Mutational series of a nanobody designed against a bacterial CRM domain-containing protein

The target was a bacterial protein containing a CRM domain, a small fold known for binding RNA.

Target sequence: MMINSKQRAYLRALANPYEPIIQVGKGSLTPAVKASVSEALEARELIKIRVLKNNDQDVKELASALAASVSADLVQTMGRNFILYRPNSEKPVIELPK

The site combined helix surfaces, a strand with its preceding loop, and a loop near the C-terminus. The binder was a 126-residue nanobody, numbered sequentially rather than by an antibody convention.

Starting design: QVQLVESGGALVQPGGSLRLSCAASGFTSGIDTARWYRQAPGKEREWVAAIGGIGGLTTYEDSVKGRFTISRDDARNTVYLQMNSLKPEDTAVYYCAADEFIRVDDNYVLKPKKHWGQGTQVTVSS

Predicted complex (target, then binder):
């Protein structure tokens, strides 16, 4: 689960052109939001999430809490976006550098 | 109607080559991650290869590395498996699976939906 600095840099670069596929608004970390994030991670392994302006929580705190709740690594926060990584439970597609 | 259709399976001699195609129709967001699986008679389905949606990263099961190549043509919404140096143990029904991300509710959430093809038979025999 823990990624080192080289792997983090690799994942940041890979995720740079990604569009957010999940947007988190009021009510933040519901079971439904967590399930959606977990499903997206299982499918794609690396996803970008956007915190909507109507959510007044601190983005870094929200991102860290969500990452922990779905057993993912928080790769980066940038403004109101953050990137999560979790390898596919069966066979990862993303091969991390060593 | 959303479909994945595999094609290209045939009978071929050992050492031969085949190219399998997996054509998607009805996908609204295009193919994201795609994978090839195979199932030999009396055996469990096993993973063969995968290709990512962004960046086109590829991974392979060890027994096919160097012989098989997965690729994609997003303009045609199609994934390919080029199989070279075929061996009798490659005999199987080959299945394509692909994800698309679709909007399913008002929460601005894209959810993955996995689709499977019906399979194409590859037989490697003298």
């Amino acid at each position: 689960m823990m990624i080192n600095s080289k792997q983090r840099a690799y994942l940041r670069a890979l995720a740079n052109p990604y569009e957010p596929i999940i947007q988190v608004g009021k009510g933040s970390l519901t079971p439904a939001v967590k399930a959606s994030v977990s499903e997206a991670l299982e499918a794609r392994e690396l996803i970008k999430i956007r915190v909507l302006k109507n959510n007044d929580q601190d983005v870094k705190e929200l991102a860290s809490a969500l990452a922990a709740s779905v057993s993912a690594d928080l790769v980066q926060t940038m403004g109101r976006n953050f990137i999560l990584y979790r390898p596919n439970s069966e066979k990862p597609v993303i091969e991390l550098p060593k | 109607q959303v479909q994945l259709v595999e094609s290209g399976g045939a009978l071929v001699q050992p050492g031969g080559s085949l190219r399998l195609s997996c054509a998607a129709s009805g996908f609204t967001s295009g193919i994201d991650t795609a994978r090839w699986y195979r199932q030999a008679p009396g055996k469990e389905r096993e993973w063969v290869a995968a290709i990512g949606g962004i960046g086109g990263l590829t991974t392979y099961e060890d027994s096919v590395k160097g012989r098989f190549t997965i690729s994609r043509d997003d303009a045609r919404n199609t994934v390919y498996l080029q199989m070279n140096s075929l061996k009798p143990e490659d005999t199987a029904v080959y299945y394509c699976a692909a994800d698309e991300f679709i909007r399913v509710d008002d929460n601005y959430v894209l959810k993955p939906k996995k689709h499977w093809g019906q399979g194409t038979q590859v037989t490697v025999s003298s």

All structures and outcomes here were computed, and none was confirmed by experiment. In the starting model, the binder's CDR1 met target helix residues A43 and R44. CDR2 lay against target L14, Y18 and V93 to E95, while CDR3 ran alongside target I21 and Q23 and covered the helix around A40. Each mutant was made from the best design so far and compared with it. All mutations were in the binder.

1. G56→H with L57→I left predicted affinity essentially unchanged, and neither was kept. Position 56 of CDR2 made no consistent contact as glycine or histidine. I57 preserved the leucine's hydrophobic contacts with target L14 and I94 and also reached V93, without evident benefit.

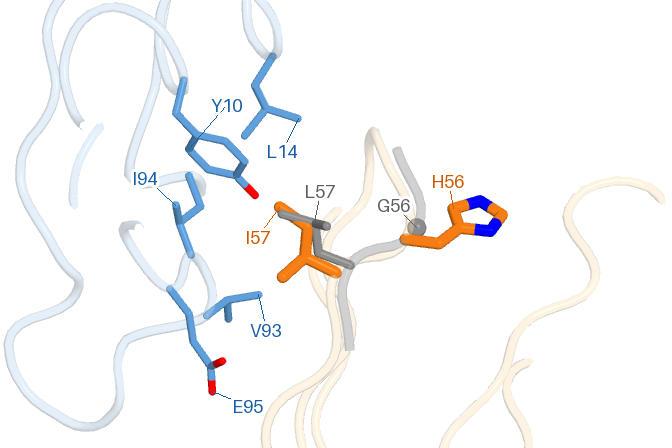
G56→H and L57→I, with old side chains in gray and new ones in orange, near target L14, V93 and I94 in blue. Only one of the repeated predictions is pictured each time, with dashes for its possible hydrogen bonds; a bond that most other predictions lack is treated as absent in the text.

2. Combining T33→M, F101→Q and Y108→Q was predicted to weaken binding. Previously, T33 in CDR1 had hydrogen-bonded to the backbone of target A43. In CDR3, F101 had rested against target I21, A40, A43 and R44, and Y108 had paired its backbone with that of target Q23. The mutant could not be placed reliably, so its contacts were unknown, and it was discarded.

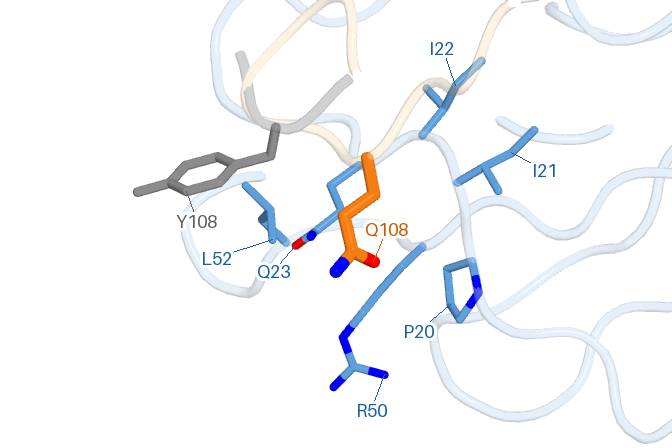
Y108→Q, superimposed on the earlier design's pose, beside target I21, I22 and Q23.

3. With G55→Q and V109→N, predicted affinity increased. G55 in CDR2 had lacked a steady partner, and V109 in CDR3 had only grazed target I21, I22 and S36. Q55 now lay against target L14 and N109 against target Q23, each hydrogen-bonding to its partner's backbone. Amide side chains suit exposed peptide groups, which may explain the gain, although neither mutation was tested alone. Elsewhere, binder R35 gained a hydrogen bond to the backbone of target K91, and binder I54 reached target R44. Both mutations were carried forward.

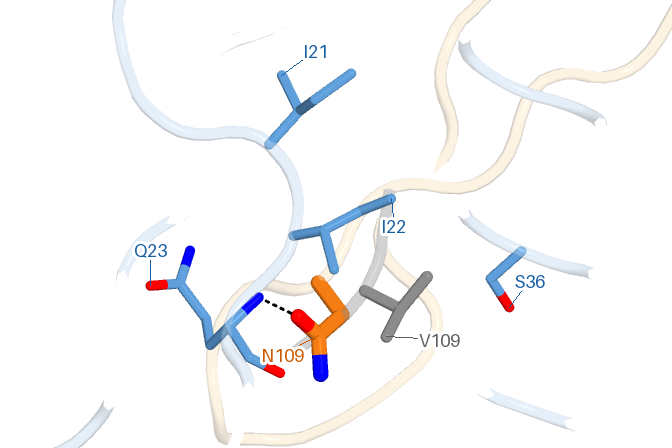
V109→N near target I21, I22, Q23 and S36.

4. R35→S together with D99→E caused a large decrease in predicted affinity. R35 in CDR1 had touched target N88 and bonded to the K91 backbone, while D99 in CDR3 had contacted target A43. Serine is probably too short to replace the arginine, but the model gave no dependable arrangement in which to examine either change. The pair was dropped.

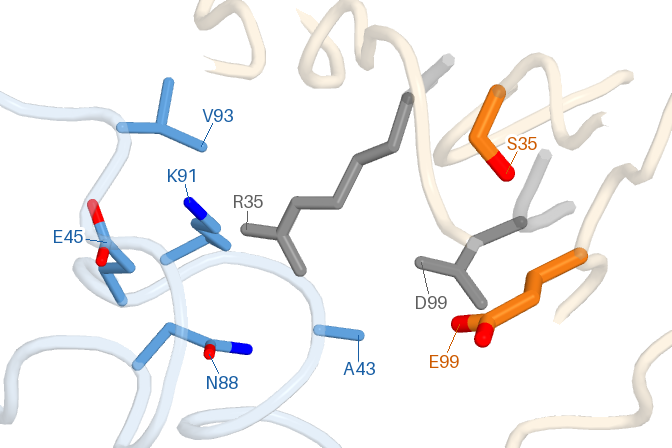
R35→S and D99→E with target A43, N88 and K91.

5. After F101→Y and L110→D, the modelled interface deteriorated sharply. L110 in CDR3 had engaged target I21 through both its side chain and a backbone-to-backbone hydrogen bond, and F101 had shared that partner. Adding a hydroxyl and a charge to this nonpolar patch plausibly made it costly to bury. The mutant had no well-defined binding mode and was rejected.

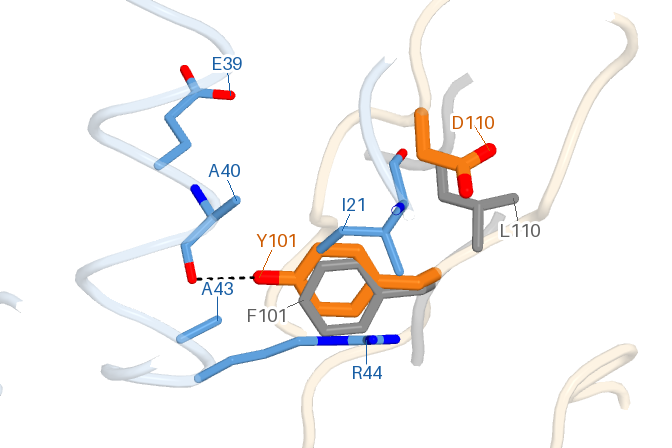
F101→Y and L110→D near target I21, A40, A43 and R44.

6. F101→G alone was predicted to weaken binding greatly and was not kept. Glycine removed the ring that had spanned target I21 and helix residues A40, A43 and R44. The binder's position became uncertain, suggesting that this ring served as a hydrophobic anchor.

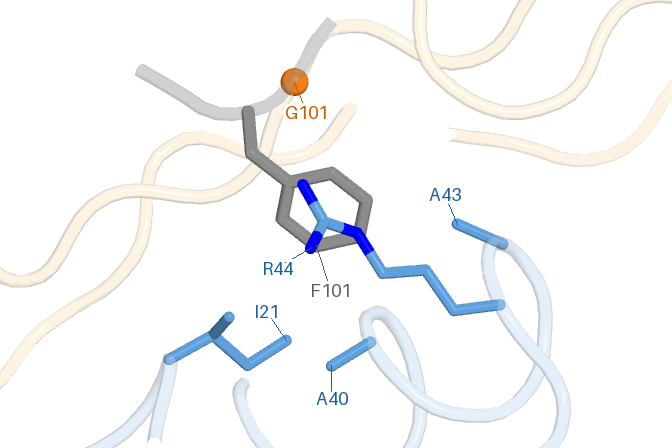
F101→G among target I21, A40, A43 and R44.

7. The triple mutant D32→F, G52→A and F101→Y had much lower predicted affinity and was set aside. It removed the CDR1 carboxylate that had formed a salt bridge with target R44, added a methyl group near target V93, and altered the ring at binder position 101. No reliable complex emerged, and the three effects could not be separated.

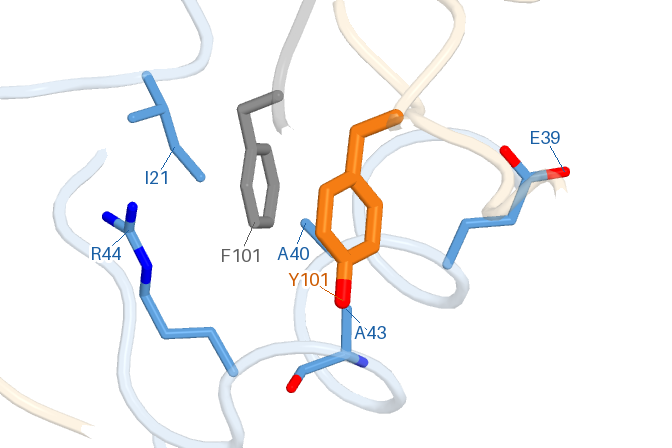
F101→Y, overlaid on the earlier design's pose, with target I21, A40, A43 and R44.

8. Y108→G produced a large increase in predicted affinity and was carried forward. By this stage Y108 only brushed target I21 and Q23, and glycine did the same. A salt bridge between binder K111 and target E39 was lost, so the contacts did not explain the gain. Glycine may have let CDR3 adopt a less strained conformation.

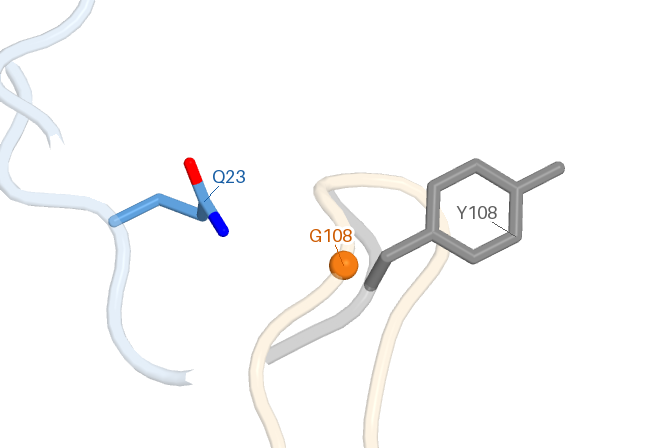
Y108→G beside target Q23.

9. With F101→Y as the only mutation, predicted affinity decreased steeply. The binder could no longer be positioned with confidence, and phenylalanine was retained. Because tyrosine differs only by a hydroxyl, the space bounded by target I21, A40, A43 and R44 appeared too tight or too nonpolar for that group. This mutation could therefore have been enough to account for mutants 5 and 7.

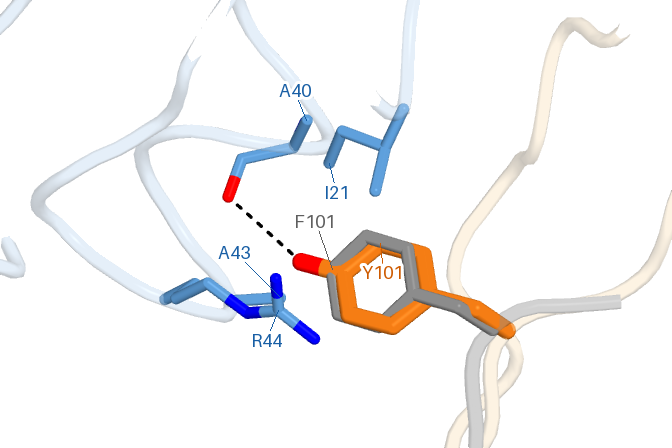
F101→Y with target I21, A40, A43 and R44.

10. T33→Y, R35→T and L110→I together were predicted to weaken binding severely. The original residues had hydrogen-bonded to the target backbone at A43, K91 and I21, respectively. Changes in side-chain size or shape may thus have disturbed several parts of the site, but the modelled complex was too uncertain to show which. None was kept.

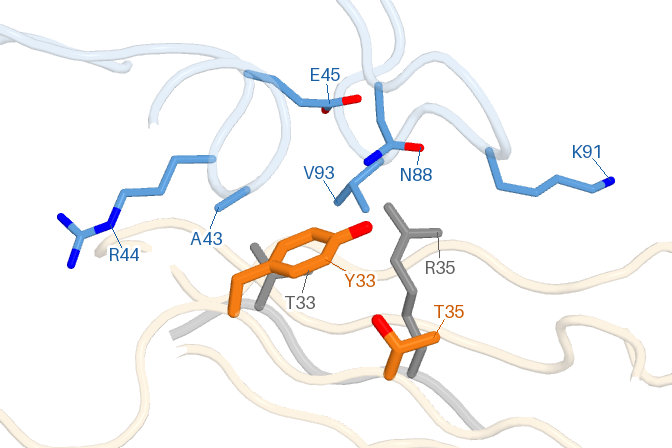
T33→Y and R35→T near target A43, R44, N88 and K91.

11. On introducing I54→F and G108→H, the modelled interface deteriorated markedly, and the mutant was discarded. I54 in CDR2 had contacted target Y18 and R44, whereas F54 kept Y18 but exchanged R44 for P17. H108, like glycine, only skimmed target I21 and Q23. Given mutant 8, restoring a ring at position 108 may have contributed, so the loss could not be assigned to F54 alone.

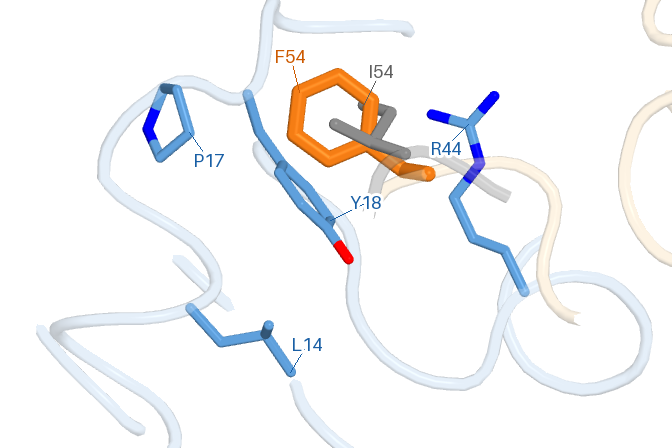
I54→F near target P17, Y18 and R44.

12. D99→Y was predicted to strengthen binding and joined the best design so far. The aspartate now made only marginal contact with target A43, whereas tyrosine settled against it. An aromatic ring is probably a better cover for an alanine methyl group than a carboxylate, which prefers to remain hydrated.

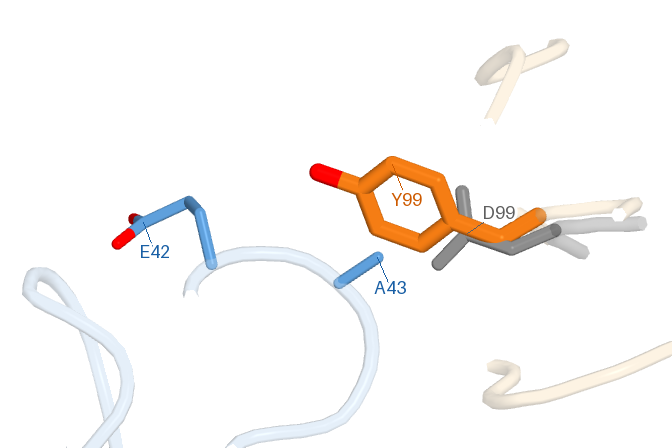
D99→Y beside target E42 and A43.

13. G52→A with I54→V made no appreciable difference to predicted affinity and was not adopted. Like glycine, A52 scarcely reached target V93. V54 maintained the contacts with target Y18 and R44, suggesting that a smaller branched side chain could serve there. Binder L57 lost its contact with target I94.

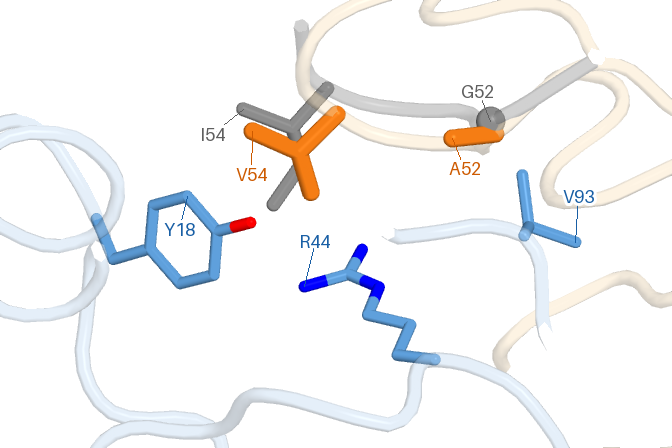
G52→A and I54→V with target Y18, R44 and V93.

14. L110→I by itself greatly decreased predicted affinity, so leucine stayed. Isoleucine kept both the backbone hydrogen bond and the nonpolar contact with target I21. However, binder P112 lost contact with target A43, as did binder T59 with target E95. Branching next to the backbone may have shifted how the nanobody sat on the site.

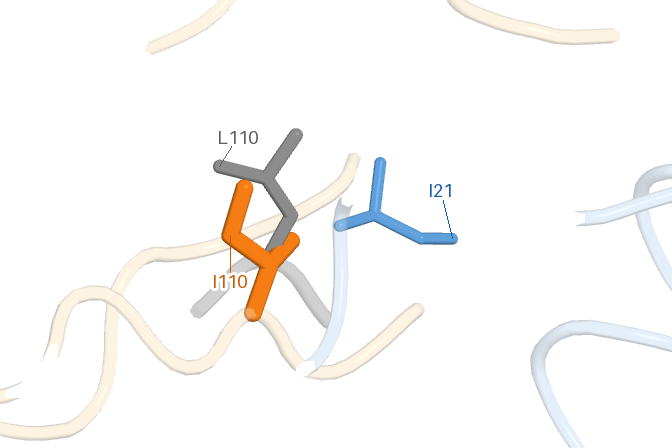
L110→I beside target I21.

15. With G52→T, T59→R and N107→G, the modelled interface improved. T52 rested against target V93, which glycine had hardly reached. R59 kept the threonine's contacts with target V93 and E95, and added a salt bridge to E95 and a hydrogen bond to the P92 backbone, although it approached the like charge of K91. G107 loosened the asparagine's contact with target Q23 and lightly touched R50. Elsewhere, binder A50 met target V93, the backbone of binder G108 hydrogen-bonded to target Q23, and binder L57 lost target I94. A closer fit to the C-terminal loop was a plausible cause, but no mutation was isolated. All three were carried forward.

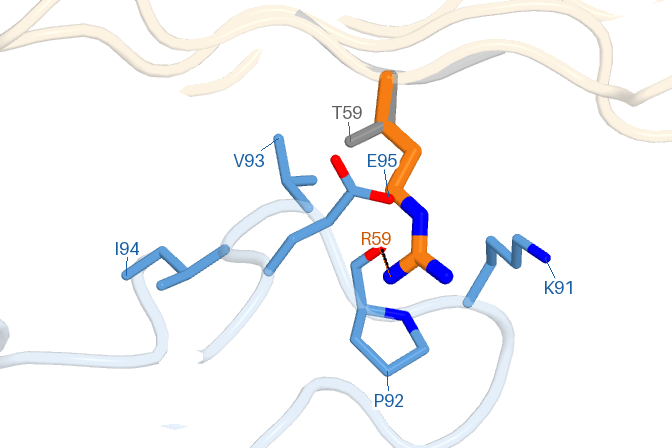
T59→R near target K91, P92, V93 and E95.

16. The pair T33→I and N109→D lowered predicted affinity and was dropped. Lacking a hydroxyl, I33 gave up the hydrogen bond to target A43 and contacted V93 instead. D109 still bonded to the backbone of target Q23 but leaned against I22. Binder G108 lost its hydrogen bond to target Q23, and binder framework residue Y37 lost its hydrogen bond and contact with target E90. The thinner polar network may explain the decrease.

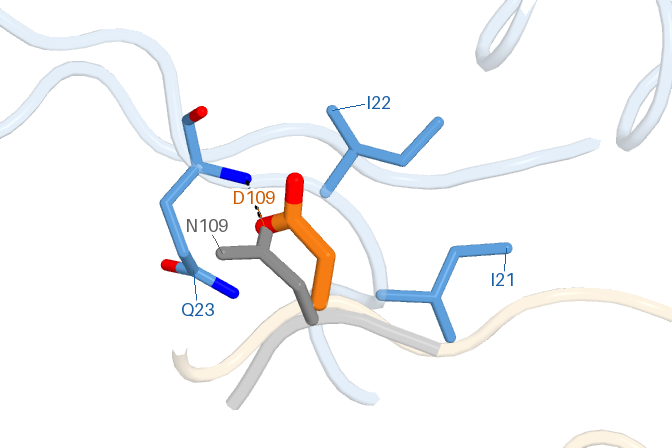
N109→D alongside target I21, I22 and Q23.

17. R35→D plus A50→F was predicted to weaken binding substantially. D35 formed a salt bridge with target K91 in place of the arginine's bond to its backbone, and F50 contacted target V93 as alanine had. Binder D32 gained contact with target R44, but binder Y37 again parted from target E90. The new charge pair apparently did not offset the lost bonds or possible crowding by the ring. Neither mutation was kept.

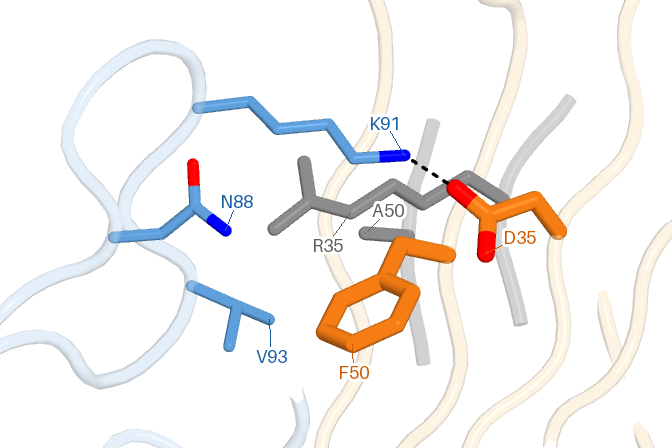
R35→D and A50→F with target N88, K91 and V93.

18. Following L110→V, predicted affinity decreased, and leucine was retained. Valine preserved both interactions with target I21, while binder Y99 gained a hydrogen bond to target E39 and binder D32 gained contact with target R44. Binder G108 nevertheless lost its bond to target Q23, and binder P112 separated from target A43. That separation had also occurred with isoleucine, suggesting that β-branching at position 110 displaced the neighbouring part of CDR3.

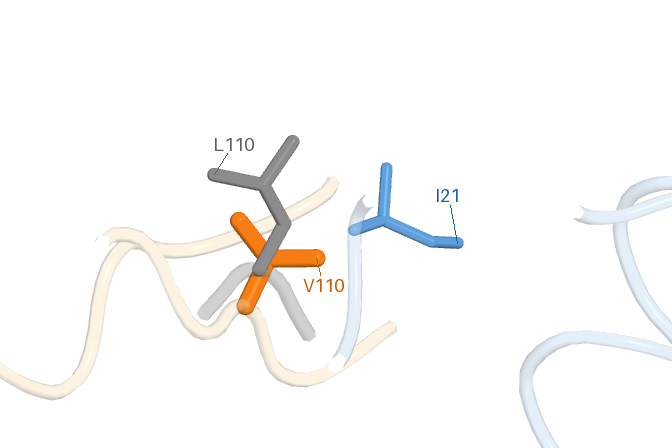
L110→V next to target I21.

Mutant 15 was the best design overall, with far higher predicted affinity than the start and a confidently modelled interface. It carried G52→T, G55→Q, T59→R, D99→Y, N107→G, Y108→G and V109→N.

Final design: QVQLVESGGALVQPGGSLRLSCAASGFTSGIDTARWYRQAPGKEREWVAAITGIQGLTRYEDSVKGRFTISRDDARNTVYLQMNSLKPEDTAVYYCAAYEFIRVDDGGNLKPKKHWGQGTQVTVSS

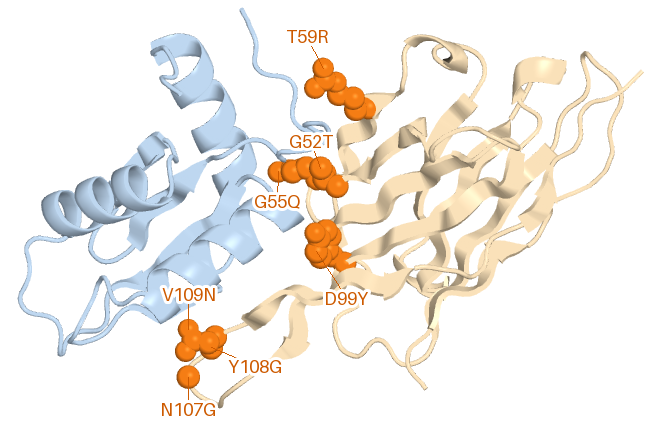
The final complex, with the target in pale blue, the binder in pale orange and side chains that differ from the start as orange spheres.

The predictions favored a closely fitted hydrophobic core over target I21 and the helix face at A40, A43 and R44. Single mutations supported binder F101 over glycine or tyrosine, L110 over isoleucine or valine, and Y99 over aspartate, with P112 completing the patch. At binder position 108, glycine was strongly preferred to tyrosine despite making little contact at first.

Around this core, the favored designs directed polar side chains at the target backbone: binder T33 to target A43, R35 to K91, Q55 to L14, R59 to P92 and N109 to Q23. Binder D32 and R59 complemented the charges of target R44 and E95. Small residues at binder positions 50 and 52 covered target V93, aliphatic ones at 54 and 57 met target Y18 and L14, and framework Y37 and W47 met target E90 and K91. These preferences were less certain because they rested on combined mutations or contacts alone. Overall, the predictions favored preserving this polar rim and avoiding removal or hydroxylation of the ring at 101, β-branching at 110 and bulk at 108.